# Designing a minibinder for an Actinomycetes glutaredoxin family protein

Target, a glutaredoxin family protein from Actinomycetes: MPAALPRIVLVGKPGCHLCEAARATVARVAADTGEEWVEHSILDDQQLHERYWERIPVLLVDGVQVDYWHVDEQRMRAALARGRRL

Starting binder: SLRRLLKKVLRLIKKGLLSAKEIKEYAQEIADEAEAEGYFEEAEKMRQFVELVEDVDDEKELAEFLYGQARFMMKKYFQ

Structure prediction before any mutation:
Amino acid sequence: MPAALPRIVLVGKPGCHLCEAARATVARVAADTGEEWVEHSILDDQQLHERYWERIPVLLVDGVQVDYWHVDEQRMRAALARGRRL
Amino acid sequence: SLRRLLKKVLRLIKKGLLSAKEIKEYAQEIADEAEAEGYFEEAEKMRQFVELVEDVDDEKELAEFLYGQARFMMKKYFQ
Repeated sequence: MPAALPRIVLVGKPGCHLCEAARATVARVAADTGEEWVEHSILDDQQLHERYWERIPVLLVDGVQVDYWHVDEQRMRAALARGRRL
Repeated sequence: SLRRLLKKVLRLIKKGLLSAKEIKEYAQEIADEAEAEGYFEEAEKMRQFVELVEDVDDEKELAEFLYGQARFMMKKYFQ
């Protein structure tokens, strides 16, 4: 019975061309690997805005920043493979 | 130098003086300068940015991206 939080977090905002490209990549890789993912908007969270506004879109895997401004598919897949130990 | 280029770009964007075309041109110049000075990760990411926004013409959005990118690099490498 799965109760785990999604391993994949994308931080961005609506109406952002870079974020749209990143979202497409994240959705495809998550589907291919069977992983769940969530997106958070910096417009909805002041702490996320303060931390990430310069770098959106930001990809986090297991709480670790993997990529920013662009999501590279191979780096995302490598990060997911590293965290699967438990 | 990358530092001087970033400072110039930040000033020009703040004054609202760059067209969408000029923003893309400065992004490419930043990539080239970053590579020349050994900041290879940022050079790669800036080139990927230029490719991603090749067909984007929204000046406000492009300015916001480049401003944030320049601010981040200034803080990471020159603060």

All structures are computed, and each change in binding reflects a model's assessment of the predicted interface rather than a measurement.

## Helix 3 and its neighbours

Problem. Binder Glu42 hydrogen-bonds to the target's Tyr68, and Phe65 rests on its Cys16 and Leu18. Would Glu42Arg/Phe65Leu be expected to outcompete the starting design, our first incumbent?

Solution. No, plausibly it would lose badly. The model cannot place this mutant with confidence, so its contacts are unknown, and either replacement could be responsible.

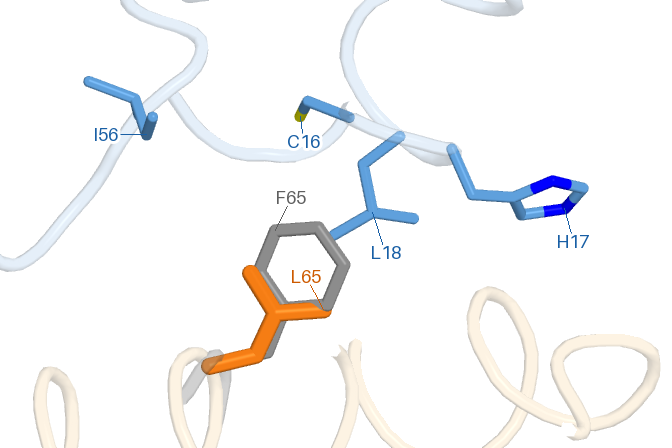
Phe65Leu near target Cys16, His17 and Leu18, with the old side chain gray, the new one orange and target residues blue. Dashes in these pictures mark polar contacts in a single prediction; the text follows the consensus of the predictions, so the two can differ.

Problem. Binder Lys45 forms a salt bridge with target Asp67, bonds to Tyr68's backbone and lies against Tyr68 and Trp69, near the like-charged Arg75. Leu52 touches target Leu18 and His70. Should Lys45Met/Leu52Trp be considered a downgrade?

Solution. Yes, a large predicted downgrade. Met45 keeps only the Tyr68 contact, Trp52 meets target Trp69 and His70, and binder Glu42 and Gln48 lose their hydrogen bonds. Lost charge pairing, added bulk or both may displace helix 3.

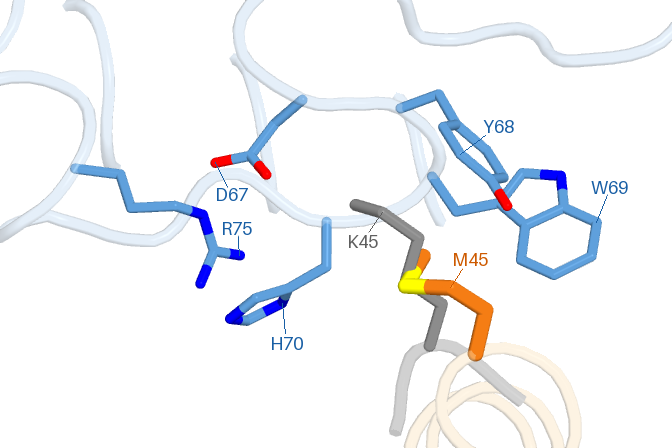
Lys45Met beside target Asp67, Tyr68 and Trp69.

Problem. Asp55, in a binder loop, has no lasting target contact. Does Asp55His make the binder bind better?

Solution. No, it is predicted to bind worse. His55 makes no steady contact either, so the contacts leave this unexplained.

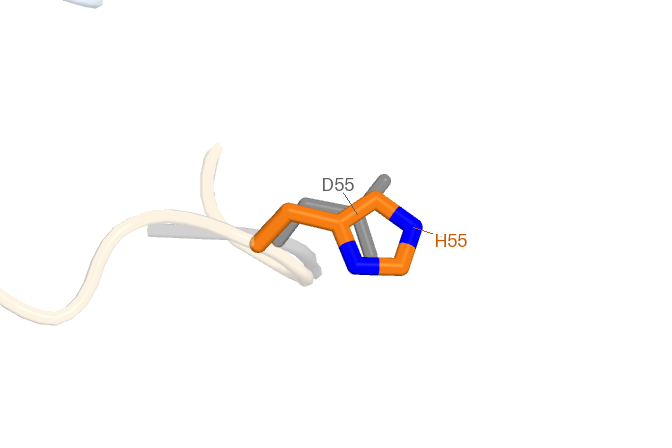
Asp55His, with no target residue near enough to draw.

Problem. Binder Gln48, on helix 3, touches and hydrogen-bonds to target His70. Is Gln48Asn positive, negative or null for affinity?

Solution. Positive, the model predicts, and this mutant becomes the incumbent. Asn48 makes the same contacts. Its shorter side chain may hold the amide in place with less flexibility to lose, though the contacts alone do not explain the gain.

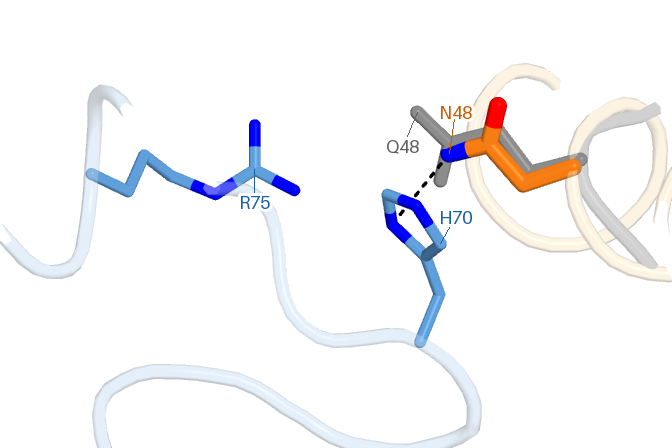
Gln48Asn near target His70 and Arg75.

## The face of helix 4

Problem. Binder Phe65 covers target Cys16 and Leu18, while Gly68 just grazes target Trp53 and Glu54. Is binding gained or reduced with Phe65Ser/Gly68Arg?

Solution. Reduced, by prediction. Ser65 loses hold of the target. Arg68 reaches target Trp53, Glu54 and Ile56 and bonds to Trp53's backbone, but approaches the positive Lys13, whose salt bridge to binder Glu64 disappears. Repulsion and the vacated space at 65 could both contribute.

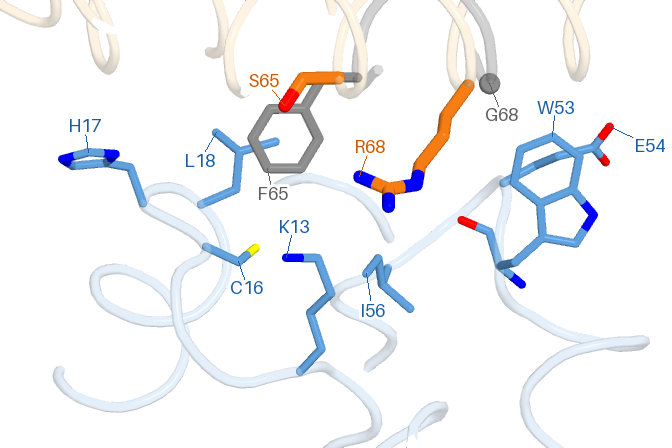
Phe65Ser/Gly68Arg among target Lys13, Cys16, Leu18, Trp53 and Glu54.

Problem. Binder Phe65 still sits on target Cys16 and Leu18, and Phe72 lies against target Glu54, Arg55, Tyr68 and Trp69. Is Phe65Glu/Phe72Tyr an improvement or a regression?

Solution. A predicted improvement, and both replacements enter the incumbent. Glu65 touches target Cys16 and His17, hydrogen-bonding to His17 and to the backbone of His17 and Leu18, while binder Glu61 loses its bonds to His17. These target residues begin a helix, where free backbone NH groups typically welcome a carboxylate. Tyr72 retains the Arg55, Tyr68 and Trp69 contacts. Neither replacement can be credited alone.

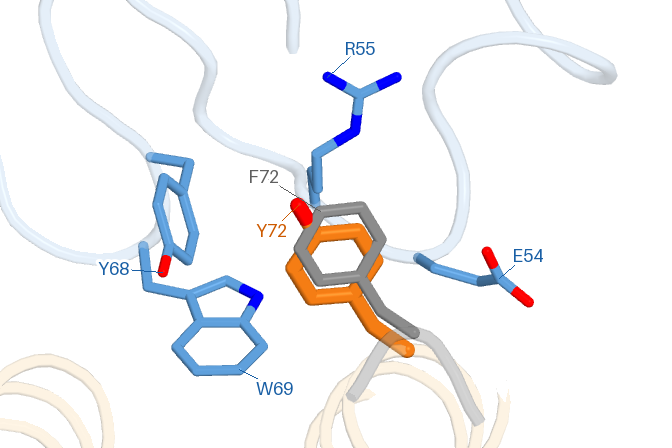
Phe72Tyr amid target Glu54, Arg55, Tyr68 and Trp69.

Problem. Binder Lys45 pairs with target Asp67 and bonds to the backbone of Tyr68 and His70. Glu65 bonds to target His17 and Leu18. Would Lys45Met/Glu65Leu outcompete the incumbent?

Solution. No, it is expected to lose heavily. Met45 lies against target Tyr68 and Trp69, and Leu65 against Leu18, but neither side chain can form those polar bonds. Binder Glu61 regains its bonds to His17, apparently too little compensation.

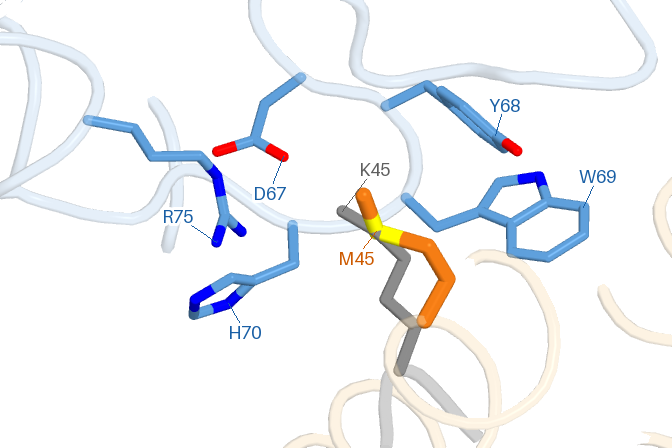
Lys45Met near target Asp67, Tyr68, Trp69 and His70.

Problem. Binder Val56, in the loop before helix 4, touches target His17, and Gln69 touches target Trp69. Should Val56Glu/Gln69Asn count as a downgrade?

Solution. Yes, a severe one in the prediction. Asn69 keeps its partner and adds a hydrogen bond to it, but Glu56 leaves His17, as does binder Asp58. Losing nonpolar cover on His17 may matter, as may shortening residue 69. An extra hydrogen bond does not guarantee a better design.

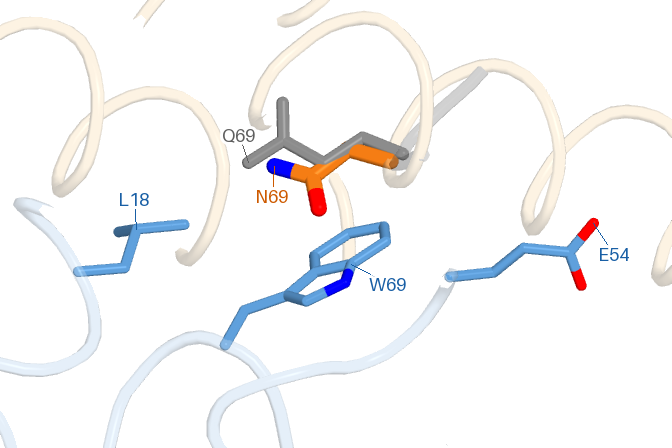
Gln69Asn near target Leu18, Glu54 and Trp69.

## Outlying positions and the His17 edge

Problem. Neither binder Glu29, on helix 2, nor binder Glu54, in a loop, steadily touches the target. Does Glu29Met/Glu54Lys improve binding?

Solution. No, predicted binding stays about the same, and the incumbent stands. Both new side chains also stay clear of the target, which probably explains the tolerance.

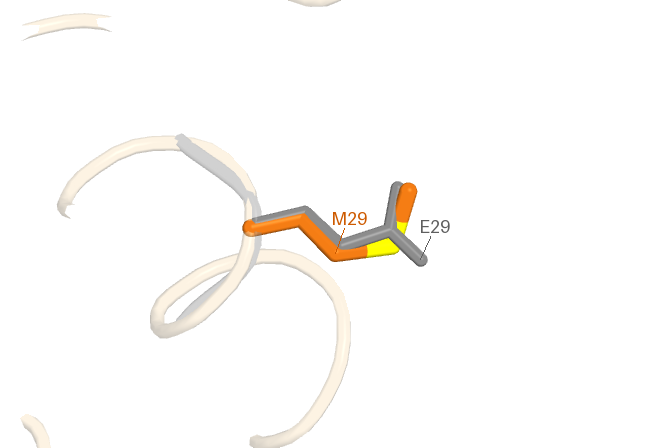
Glu29Met, with no target residue within drawing range.

Problem. Binder Leu62, on helix 4, has no stable target contact. Is Leu62Tyr positive, negative or null for affinity?

Solution. Null, most likely, in the model, so Leu62 stays. Tyr62 reaches target His17, but binder Val56 loses that contact and Glu65 loses a hydrogen bond to it. These and other small shifts may cancel out.

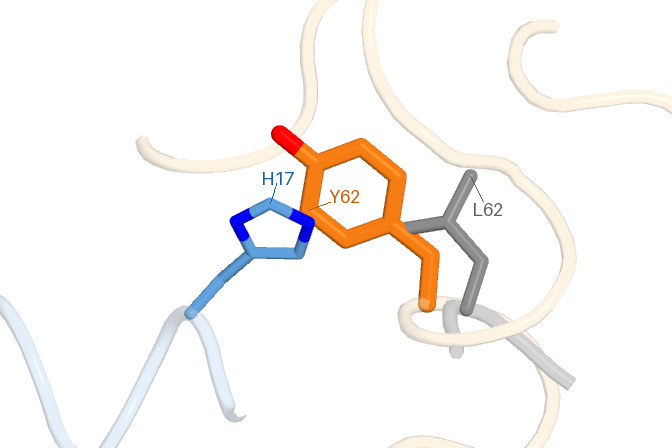
Leu62Tyr beside target His17.

Problem. Binder Asp58 touches target His17, and Glu65 bonds to the backbone of His17 and Leu18. Is binding gained or reduced with Asp58Tyr/Glu65Trp?

Solution. Greatly reduced, the model predicts. Tyr58 still touches His17, but Trp65 lies against target Trp69 instead, giving up the glutamate's hydrogen bonds. Contacts along helix 3 also rearrange, suggesting that the large indole may shift the binder's seating.

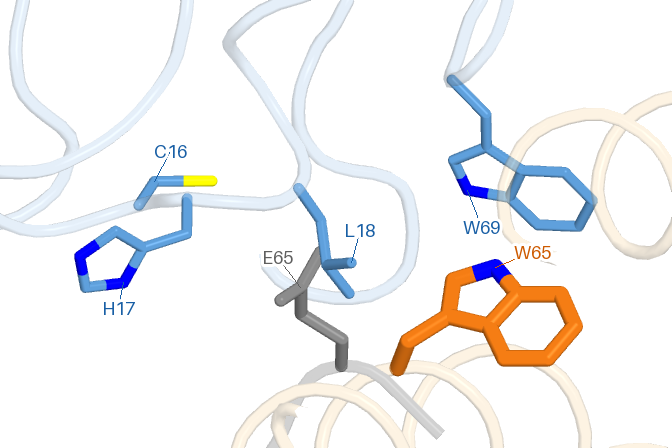
Glu65Trp among target Cys16, His17, Leu18 and Trp69.

## Across both interface helices

Problem. Binder Phe49 rests on target Leu18, and Glu64 forms a salt bridge with target Lys13. Is Phe49Leu/Glu64Phe an improvement or a regression?

Solution. A predicted regression. Leu49 touches target Leu18 and Trp69, and Phe64 touches Lys13 and Trp53. The added nonpolar contact apparently does not repay the lost salt bridge, although the smaller residue at 49 could also be responsible.

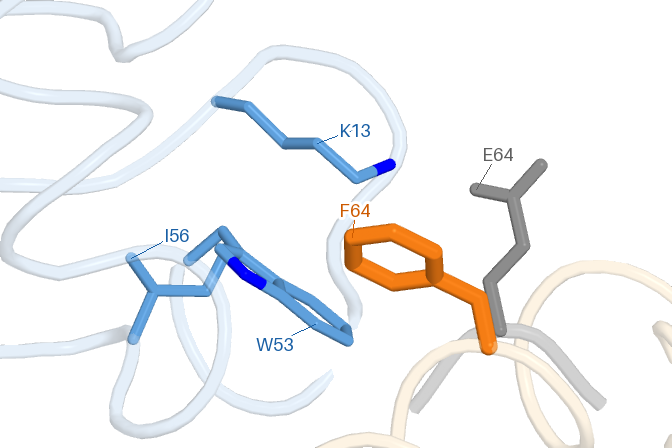
Glu64Phe near target Lys13, Trp53 and Ile56.

Problem. Binder Glu41 touches target Tyr68 and sits near the like-charged Asp67, while Val56 touches target His17. Would Glu41Gly/Val56Ile outcompete the incumbent?

Solution. Plausibly not; they look evenly matched in the model, and the incumbent remains. Gly41 makes no steady contact, while Ile56, branched and nonpolar like valine, keeps His17 covered.

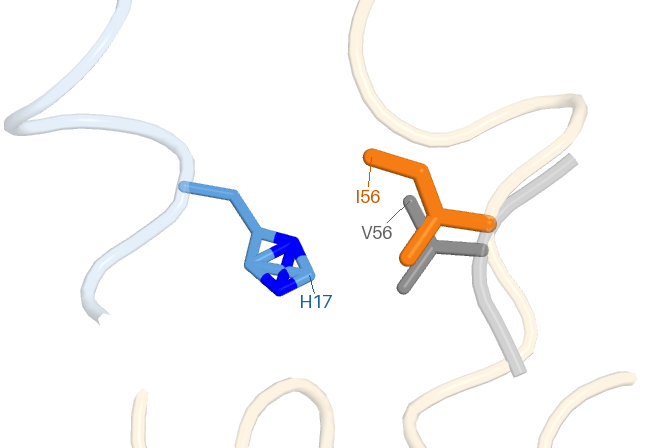
Val56Ile against target His17.

Problem. Binder Glu41 again lies beside target Tyr68 and Asp67. Should Glu41Ala alone be considered a downgrade?

Solution. No, it is predicted to be essentially a lateral move, and Glu41 is kept. Ala41 sheds both the packing and the repulsion, which may offset each other or simply matter little.

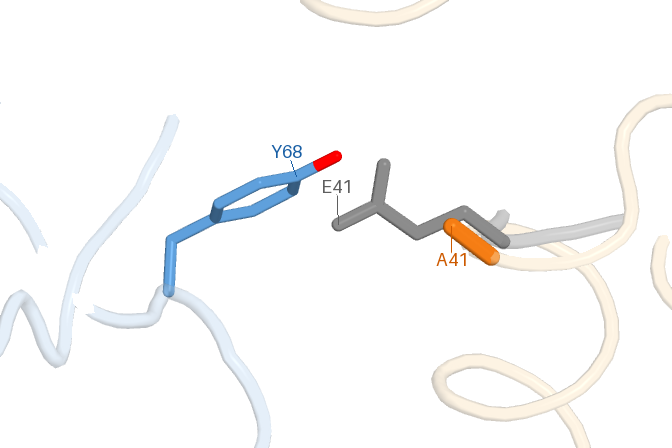
Glu41Ala near target Tyr68.

Problem. Binder Asn48 hydrogen-bonds to target His70, and Val53 touches target His17. Does Asn48Leu/Val53Ala make the binder bind better?

Solution. No, predicted binding falls. Leu48 touches His70 without the hydrogen bond, Ala53 no longer reaches His17, and binder Glu65 loses its packing on Cys16 and His17. Either replacement could account for the decline.

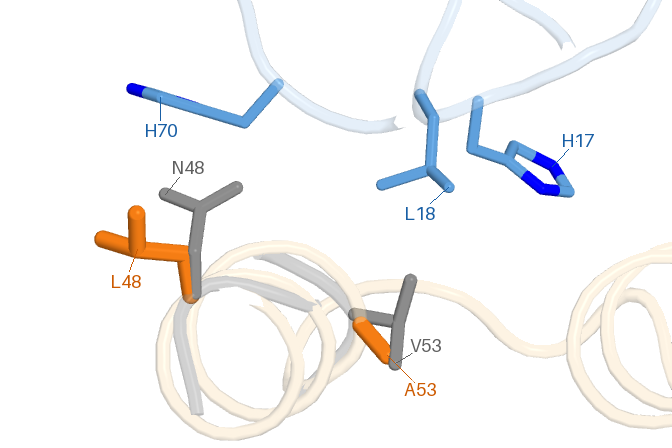
Asn48Leu/Val53Ala near target His17, Leu18 and His70.

Problem. Binder Gly68 only brushes target Trp53 and Glu54, and Gln69 lies against target Trp69. Is Gly68Ala/Gln69Met positive, negative or null for affinity?

Solution. Positive, according to the model, and both replacements are carried forward. Ala68 settles against Trp53 and Glu54, while Met69 spans target Leu18 and Trp69. Alanine probably fills a small gap without arginine's charge and favors the helix, and methionine suits its nonpolar neighbours. Their separate shares are unknown.

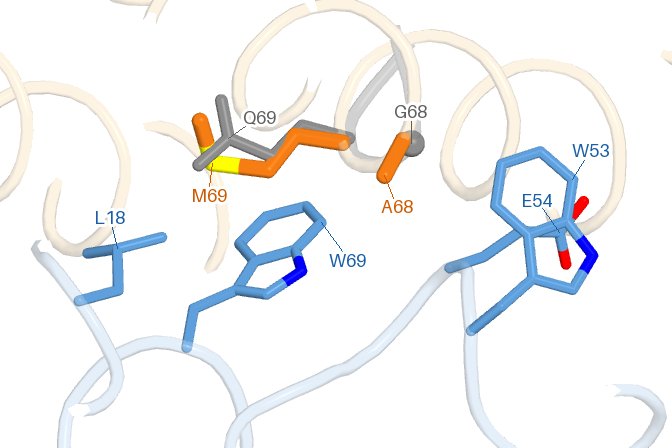
Gly68Ala/Gln69Met against target Leu18, Trp53, Glu54 and Trp69.

## What the target favors

The best design carries Gln48Asn/Phe65Glu/Gly68Ala/Gln69Met/Phe72Tyr. It has a confidently modelled interface and is predicted to bind far better than the starting design.

Final binder: SLRRLLKKVLRLIKKGLLSAKEIKEYAQEIADEAEAEGYFEEAEKMRNFVELVEDVDDEKELAEELYAMARYMMKKYFQ

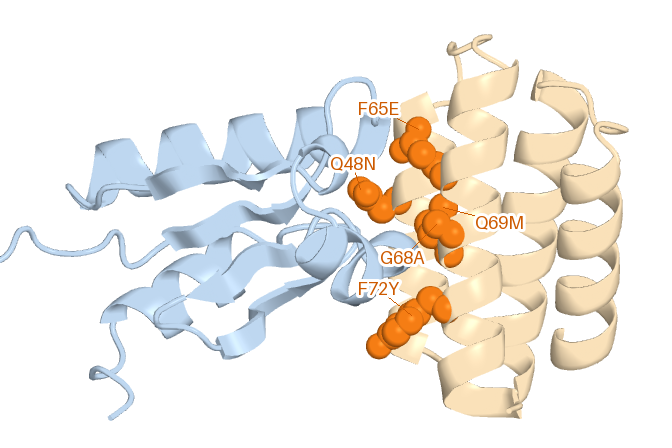
The final complex, with the target pale blue, the binder pale orange and side chains that differ from the start as orange spheres.

The predictions favor an interface carried by binder helices 3 and 4, with polar residues at particular spots: Lys45 at target Asp67 and the nearby backbone, Asn48 at His70, Glu64 at Lys13, and Glu65 at the backbone of His17 and Leu18.

Between these, they favor close packing. Binder Phe49 and Met69 cover target Leu18, Val53 and valine or isoleucine at 56 cover His17, a small Ala68 meets Trp53, and Met69 and the aromatic Tyr72 meet Trp69. Binder position 41 is tolerant, as 29, 54 and 62 appear to be.

The predictions disfavor nonpolar replacements for Lys45, Asn48, Glu64 or Glu65, as well as tryptophan at 52, glutamate at 56 and arginine at 68. These warnings come from paired replacements, so each is provisional. Histidine at 55 is disfavored on its own, despite making no steady contact with the target.